# Recognition of RimP by a nanobody

A leucine on a helix near the N-terminus of ribosome maturation factor RimP lies at the centre of the site considered here. Side chains from a nanobody's framework and all three CDRs gather around it. All structures and binding outcomes below are computed, with no experimental measurement behind them.

Target sequence: MYTEEIHNLLTIKFLEESFQDCFLVGIEQHGKTISVFLDSDTVISFDRCKAISRFLENEFDQNNWFGTDYILEVSSAGIDRPLTFPRQFIKNIGRGLSVQLNDSQEFNGTLISADQEQLTLSWEEIRKEKNKKIKEIHETKIPYSSIKEAKIIVKI

Starting nanobody: QVQLVESGGGLVQAGGSLRLSCAASGSTLSKYAVGWYRQAPGKQREVVATSLRGVRPKYADSVKGRFTISRDNDKNTVDLQMNNLKPEDTADYYCRALRHIIGYPDLNYWGQGTQVTVSS

In silico complex, binder last:
């Protein structure tokens, strides 16, 4: 298992201008398959994943860490994966987010801010009174430590 | 917070040598990936050499065999030895320190740069 070494190699790769906004989400190994999940502050393209895969394969072979019989998969974390890290939330400011807390409370709203410790959601409730629509805006700050699961949703 | 200061730039004739130094204050560079970058007028900035503990130094193809990056943890510096300089090496040279922590925004610092001019 070479998780720290792979992280270090990626840190060096991320010094290159074309990859400076990329970040590691996770590394998994199952049998001969090594899976590296990446994301980017902008968009992580197929070409960027392919370039990183070639870089890592070259390093794996030069160091002979996995021999010649391994499968390397470098891919984006994807929109359908739950968000877990502060950088993922920061990237997605402006998107719709569904957040389930550890106590089973659920919030759906727009992610309006995020830092290293917490995010802020905002949502609108429309209340009708005597043929008037009254728009109420709600905000809540949610520490990441209280989150059980967070997912991108269609903006509400 | 890390402050980086480059030094050692100047004018040199083709075939000559210069040694650039990147000195850090405020924190040690021991856990940081450090890159030397250059930017010629009208060109995009490019990384020419990188250093990280536990990883072999990496170099741009255009400088391999001529440039050597080295790290001195006691002085908290990262140096770039540039040998057999060519006019195309003329650029502003920048030091950058990066610490990538899984899932967090990078700790990322730049120096102000030092000018290298290689005359023919």
């Amino acid at each position: 298992m070479y998780t720290e070494e792979i992280h270090n190699l990626l840190t060096i790769k991320f010094l290159e201008e074309s990859f400076q906004d990329c970040f590691l989400v996770g590394i998994e190994q199952h049998g001969k398959t090594i899976s590296v999940f990446l994301d980017s502050d902008t968009v992580i393209s197929f070409d960027r994943c392919k370039a990183i895969s070639r870089f890592l394969e070259n390093e794996f072979d030069q160091n002979n860490w996995f021999g010649t019989d391994y499968i390397l998969e470098v891919s984006s974390a994807g929109i359908d994966r739950p968000l877990t890290f502060p950088r993922q939330f920061i990237k997605n400011i402006g998107r719709g987010l569904s957040v389930q807390l550890n106590d089973s409370q659920e919030f759906n709203g727009t992610l309006i801010s995020a830092d290293q410790e917490q995010l802020t959601l905002s949502w609108e409730e429309i209340r009708k009174e005597k043929n008037k629509k009254i728009k109420e805006i709600h905000e809540t700050k949610i520490p990441y430590s209280s989150i059980k699961e967070a997912k991108i949703i269609v903006k509400i | 917070q890390v402050q980086l200061v480059e030094s050692g730039g100047g004018l040199v004739q083709a075939g000559g040598s210069l040694r650039l130094s990147c000195a850090a204050s405020g924190s040690t560079l021991s856990k940081y990936a450090v890159g030397w970058y250059r930017q010629a007028p009208g060109k995009q900035r490019e990384v020419v050499a990188t250093s990280l503990r536990g990883v072999r130094p990496k170099y741009a193809d255009s400088v391999k065999g001529r440039f050597t990056i080295s790290r001195d943890n006691d002085k908290n510096t990262v140096d770039l030895q540039m040998n057999n300089l060519k006019p195309e090496d003329t650029a502003d040279y920048y030091c950058r320190a990066l610490r990538h922590i899984i899932g967090y925004p990078d700790l990322n610092y730049w120096g102000q740069g030092t000018q290298v001019t290689v005359s023919s």

Numbering runs sequentially along each chain rather than by an antibody scheme. The leucine is target L15. CDR2 covers nearby I12 and reaches E59, while CDR3 extends past L24 to R87. Each variant is built on the reference, the best design so far, and all mutations are in the binder.

## Y104V

Y104, in CDR3, rests against target P86. The valine variant is predicted to associate with RimP more readily than the starting design and becomes the reference. V104 has no lasting target contact, so the ring seems dispensable, although contacts do not explain the gain.

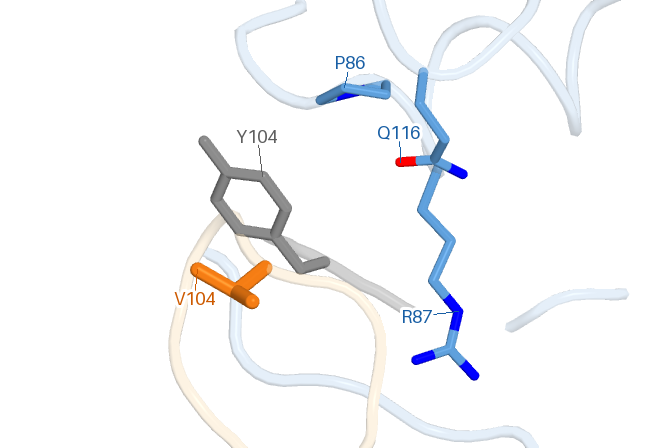
Y104V, with the old side chain gray, the new one orange, and target P86, R87 and Q116 blue. These views use one predicted model apiece and draw its polar contacts as dashes; the text counts only contacts that most of the models share.

## K58F/I102P/P105G

K58, in CDR2, forms a salt bridge with target E59. In CDR3, I102 lies against target L24 and F85, and P105 against Q116. Together the mutations greatly worsen predicted binding and are dropped. No reliable pose emerges, and the effects of lost charge and altered loop flexibility cannot be separated here.

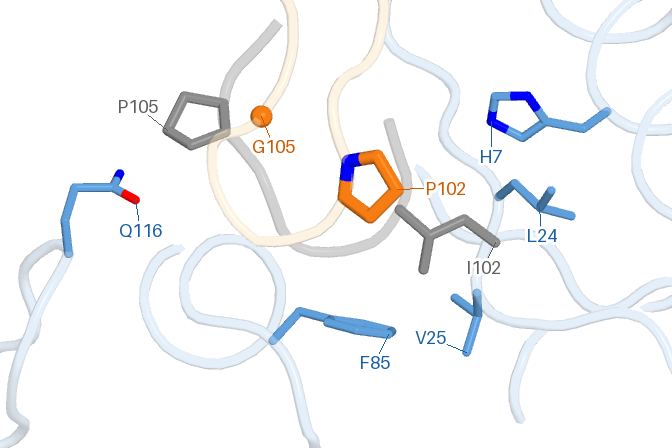
I102P and P105G laid onto the earlier pose, near target L24, F85 and Q116.

## K58F

Here only the lysine paired with target E59 changes. The variant is expected to bind far less strongly than the reference, which stands. Its placement is uncertain, but this background plausibly depends on the salt bridge, which phenylalanine cannot form.

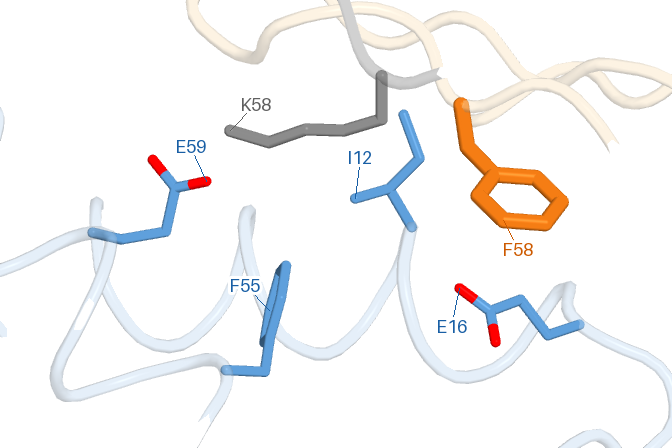
K58F near target I12, E16, F55 and E59.

## D106S

D106, in CDR3, forms a salt bridge with target R87. The serine variant is predicted to associate much less readily and is discarded. It has no dependable pose, and a short, neutral hydroxyl is probably a poor substitute for a carboxylate facing arginine.

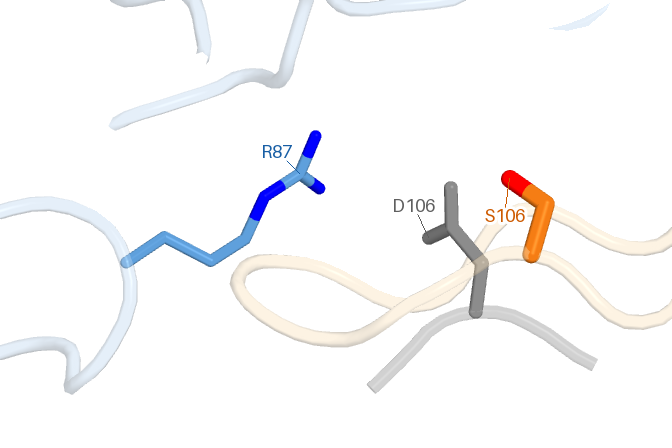
D106S with target R87.

## A33G

A33, in CDR1, lightly brushes target T11, I12 and L15. Glycine sharply worsens modelled binding, so alanine stays. No clear pose is found. Such light contacts hardly explain the loss, though glycine may loosen the backbone beneath the binding surface.

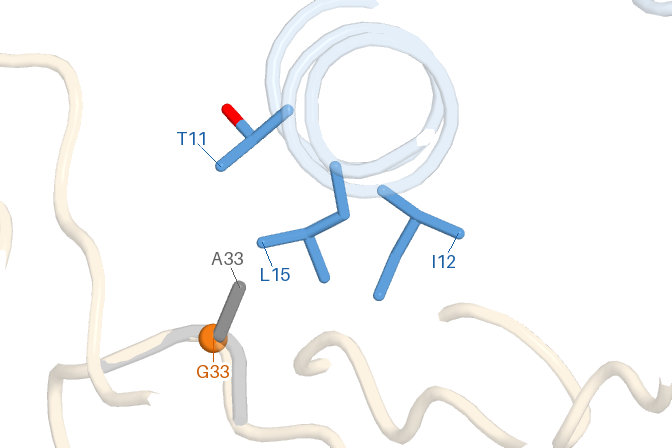
A33G laid onto the earlier pose, facing target T11, I12 and L15.

## I101V

I101, in CDR3, just grazes target H7. The variant is computed to bind more strongly, making Y104V/I101V the reference. Valine is one carbon smaller and grazes H7 in the same way, so the contacts leave the improvement unexplained.

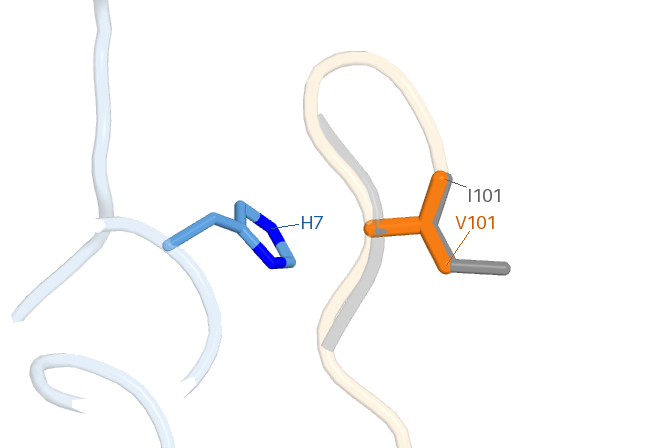
I101V beside target H7.

## K58F on Y104V/I101V

In this reference, K58 still pairs with target E59. With phenylalanine there, predicted association is again far poorer, and the mutation is set aside. The pose is unresolved, and V101 apparently does not compensate for the missing charge pair.

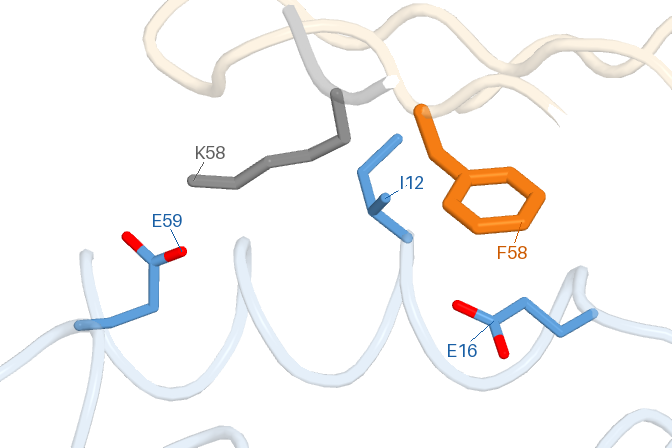
K58F near target I12, E16 and E59.

## D106L

Consider leucine in place of the aspartate that pairs with target R87. It greatly worsens predicted binding and is not kept. No trustworthy pose results. Leucine roughly preserves aspartate's branched shape and serine offers polarity, so their shared failure points to the charge.

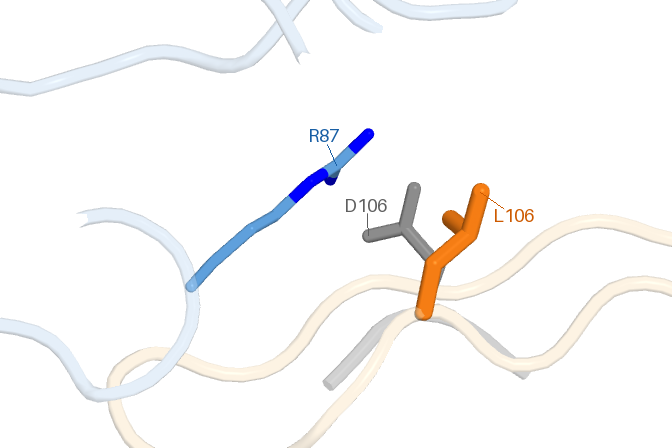
D106L laid onto the earlier pose, beside target R87.

## R53K/R96F/I102A

R53, in CDR2, skims target N8. In CDR3, R96 lies against target L15 and hydrogen-bonds to its backbone, while I102 contacts H7, L24 and F85. The variant is predicted to bind less strongly than the reference, which is retained.

The nanobody adopts a different pose, with F96 against target I12 and neither K53 nor A102 in steady contact. Losing the backbone bond and the hydrophobic packing could each contribute, but neither is isolated.

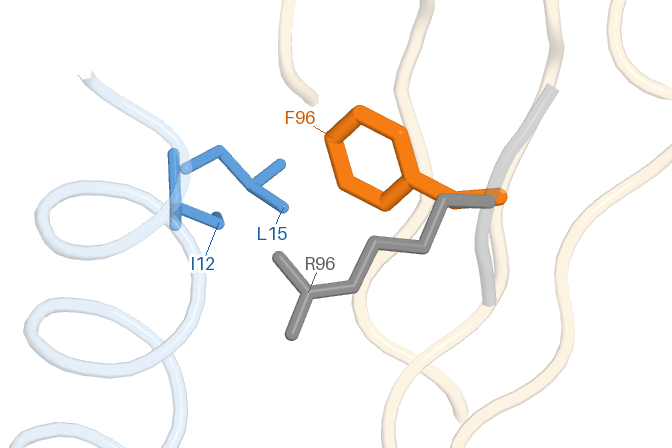
R96F near target I12 and L15, with the old binder laid onto the new pose.

## G35Y/R53K/D106Y

G35, in CDR1, has marginal contact with target L15, as R53 does with N8, while D106 pairs with R87. Modelled association falls steeply, and the mutations are dropped. No pose is convincing. The earlier D106 variants suggest that losing the salt bridge could suffice, although tyrosine at 35 may add crowding.

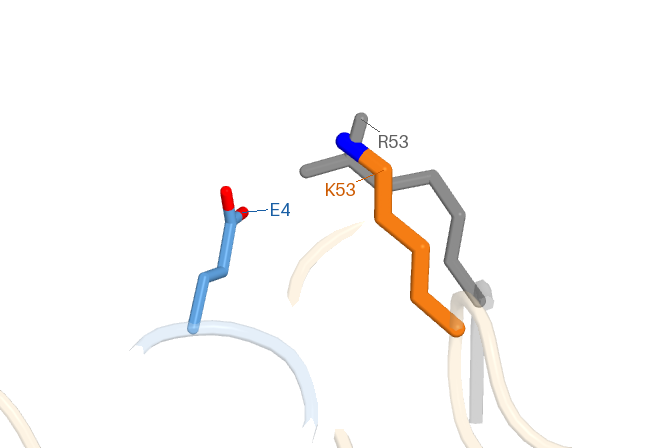
R53K laid onto the earlier pose, near target E4.

## K58F/H100Q/P105D

K58 pairs with target E59, and P105 touches Q116. H100, in CDR3, contacts target F14 and F23, hydrogen-bonds to the L24 backbone, and bonds to H7 through its own backbone. This combination improves predicted binding and becomes the reference.

Q100 keeps the H7 and F23 contacts and now bonds to the backbone of target C22. D105 nestles against target P86 and R87, hydrogen-bonding to the R87 backbone and to Q116. F58 has no steady partner. Elsewhere, binder Y37 gains packing against L15, while binder A33 and L52 lose theirs against L15 and T11, respectively.

Since K58F alone is damaging, the new CDR3 hydrogen bonds plausibly offset the lost salt bridge. Credit cannot be divided between Q100 and D105.

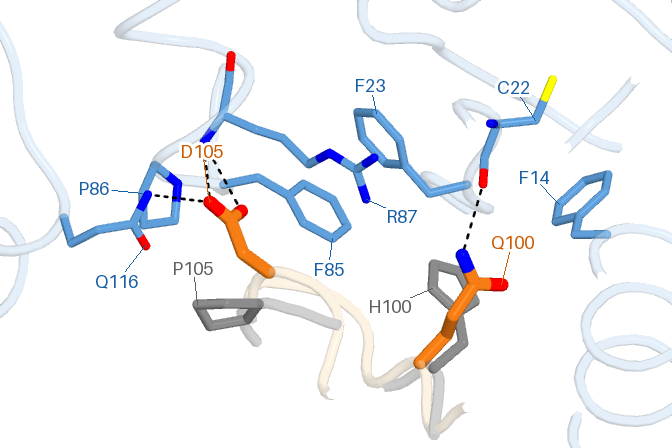
H100Q and P105D among target C22, F23, P86, R87 and Q116.

## T50V/S51G/L98F

In CDR2, T50 contacts target I12 and L15, and S51 brushes I12. L98, in CDR3, meets target T11 and L15. The variant is expected to bind less strongly than the reference and is not adopted.

V50 and G51 preserve the old contacts, but F98 touches only T11. Binder Y37 loses its hold on L15, and framework R45 loses a salt bridge to target E17. Binder L52, V55 and F58 gain contacts with T11, L9 and L15, respectively, apparently too little to repay the disturbance around the central leucine.

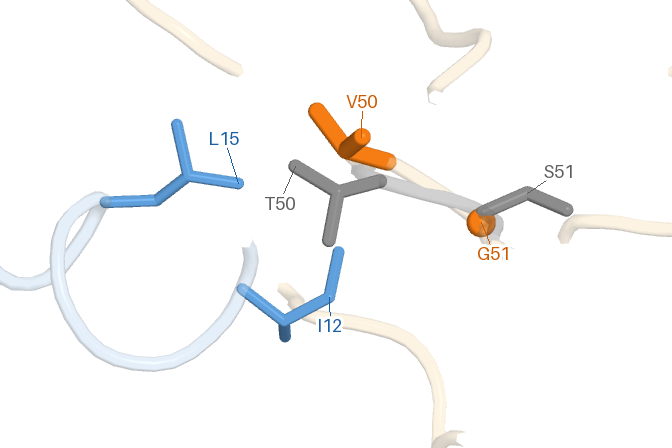
T50V and S51G near target I12 and L15, with the old binder laid onto the new pose.

## R56S

R56, in CDR2, forms a salt bridge with target E59 and a hydrogen bond with Q62. The serine variant is predicted to associate far less readily, so arginine stays. S56 makes no persistent contact, and binder R45 loses its bridge to E17, although A33 regains packing against L15. With K58 already replaced, the mutation removes E59's remaining charge partner, a likely source of the loss.

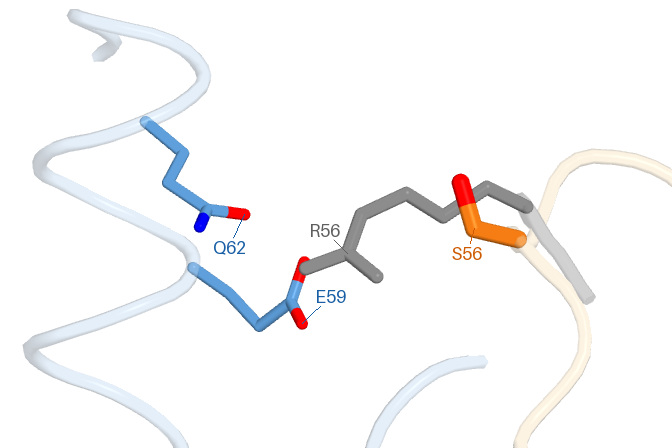
R56S with target E59 and Q62.

## Q100H/I102F/G103L

In CDR3, Q100 engages target H7, C22 and F23, I102 contacts L24 and F85, and G103 skirts T84, F85 and P86. These mutations severely worsen computed binding and are discarded. No pose can be assigned reliably. The larger side chains may crowd the loop, and restoring histidine may forfeit the C22 bond.

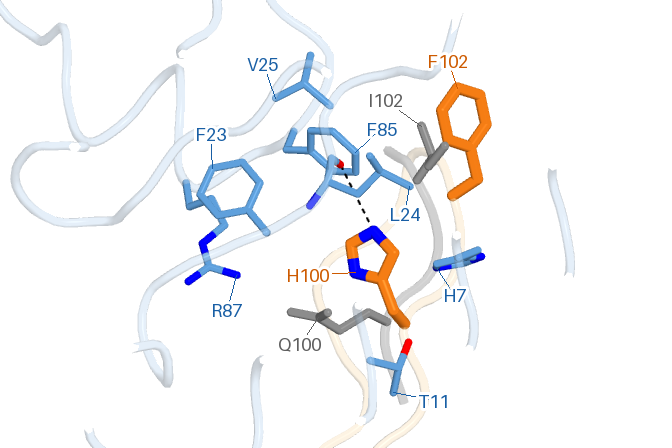
Q100H and I102F near target H7, F23, L24 and F85.

## R56D

Aspartate replaces the arginine that engages target E59 and Q62. The variant is predicted to bind much less strongly, leaving the reference unchanged. Its pose is uncertain. Like serine, aspartate lacks arginine's reach and positive charge, and it may also repel E59.

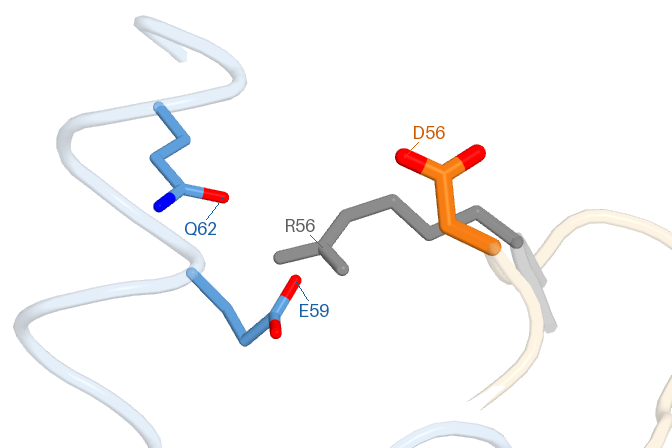
R56D with target E59 and Q62.

## A33M/R56T/G103L

A33 lightly touches target T11, I12 and L15, R56 holds E59 and Q62, and G103 passes close to T84, F85 and P86. Predicted association is far poorer, and the reference stands. No settled pose emerges. Removing R56 may be enough to explain this, so the effects of the two bulkier residues remain unknown.

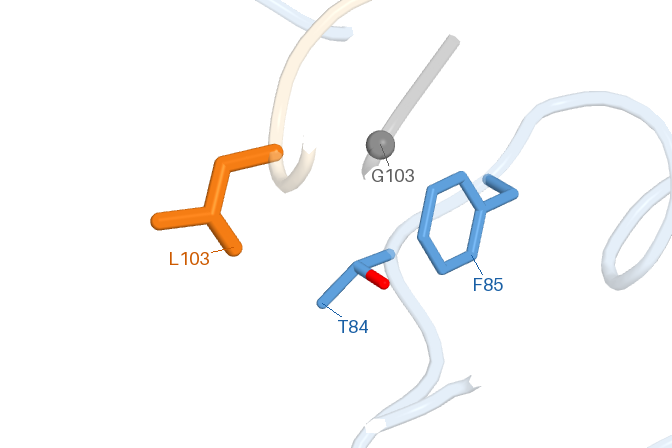
G103L beside target T84 and F85.

## G103I

Consider a single mutation of the glycine that skirts target T84, F85 and P86. Isoleucine greatly worsens predicted binding and is not kept. The model offers no reliable pose. This turn may lack room for a large side chain or need glycine's backbone freedom, and either reading fits both variants containing G103L.

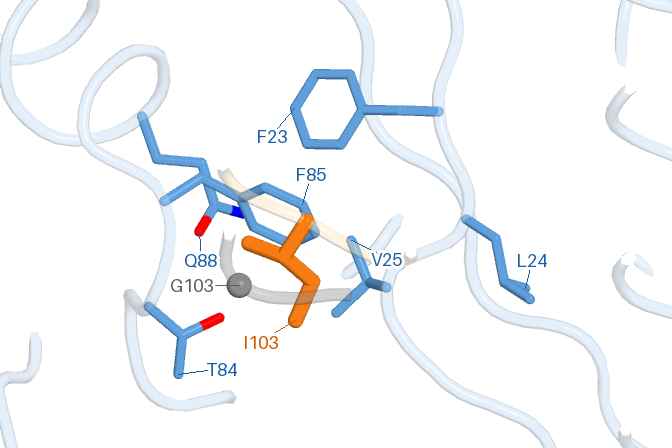
G103I laid onto the earlier pose, near target F23, L24, T84 and F85.

## K58F/H100Q/I101V/Y104V/P105D

The best design overall carries these five mutations. It is predicted to bind far better than the starting nanobody, and its interface is modelled with confidence.

Final nanobody: QVQLVESGGGLVQAGGSLRLSCAASGSTLSKYAVGWYRQAPGKQREVVATSLRGVRPFYADSVKGRFTISRDNDKNTVDLQMNNLKPEDTADYYCRALRQVIGVDDLNYWGQGTQVTVSS

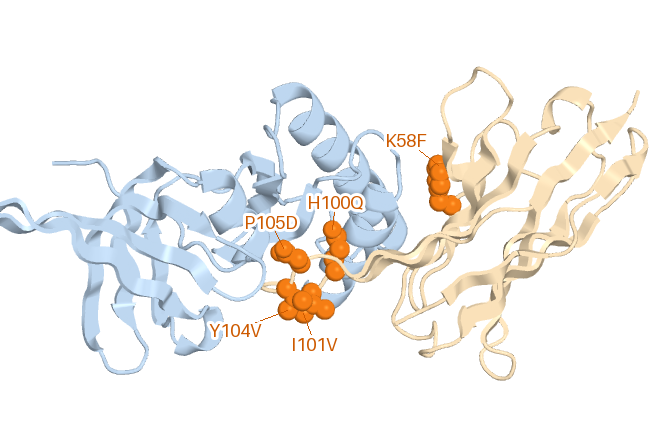
The whole final complex, with RimP pale blue, the nanobody pale orange and the mutated side chains as orange spheres.

## What RimP asks of a binder

The predictions favor close packing around target I12 and L15, supplied by binder Y37, T50, L52, V55, R96 and L98, with Y37 and R96 also hydrogen-bonding to the L15 backbone. Complementary charges flank this patch: binder R56 faces E59, D106 faces R87, and R45 faces E17. Single mutations support the first two pairs.

In CDR3, they favor polar Q100 and D105 together, both bonding to the target backbone, along with an aliphatic I102 against L24 and F85, glycine at 103, and valines at 101 and 104.

They disfavor removing the charge at 56 or 106, adding bulk at 103, and placing glycine at 33. Giving up lysine at 58 is tolerated here only alongside H100Q/P105D, so the predicted cost of losing a contact depends on what the rest of the interface supplies.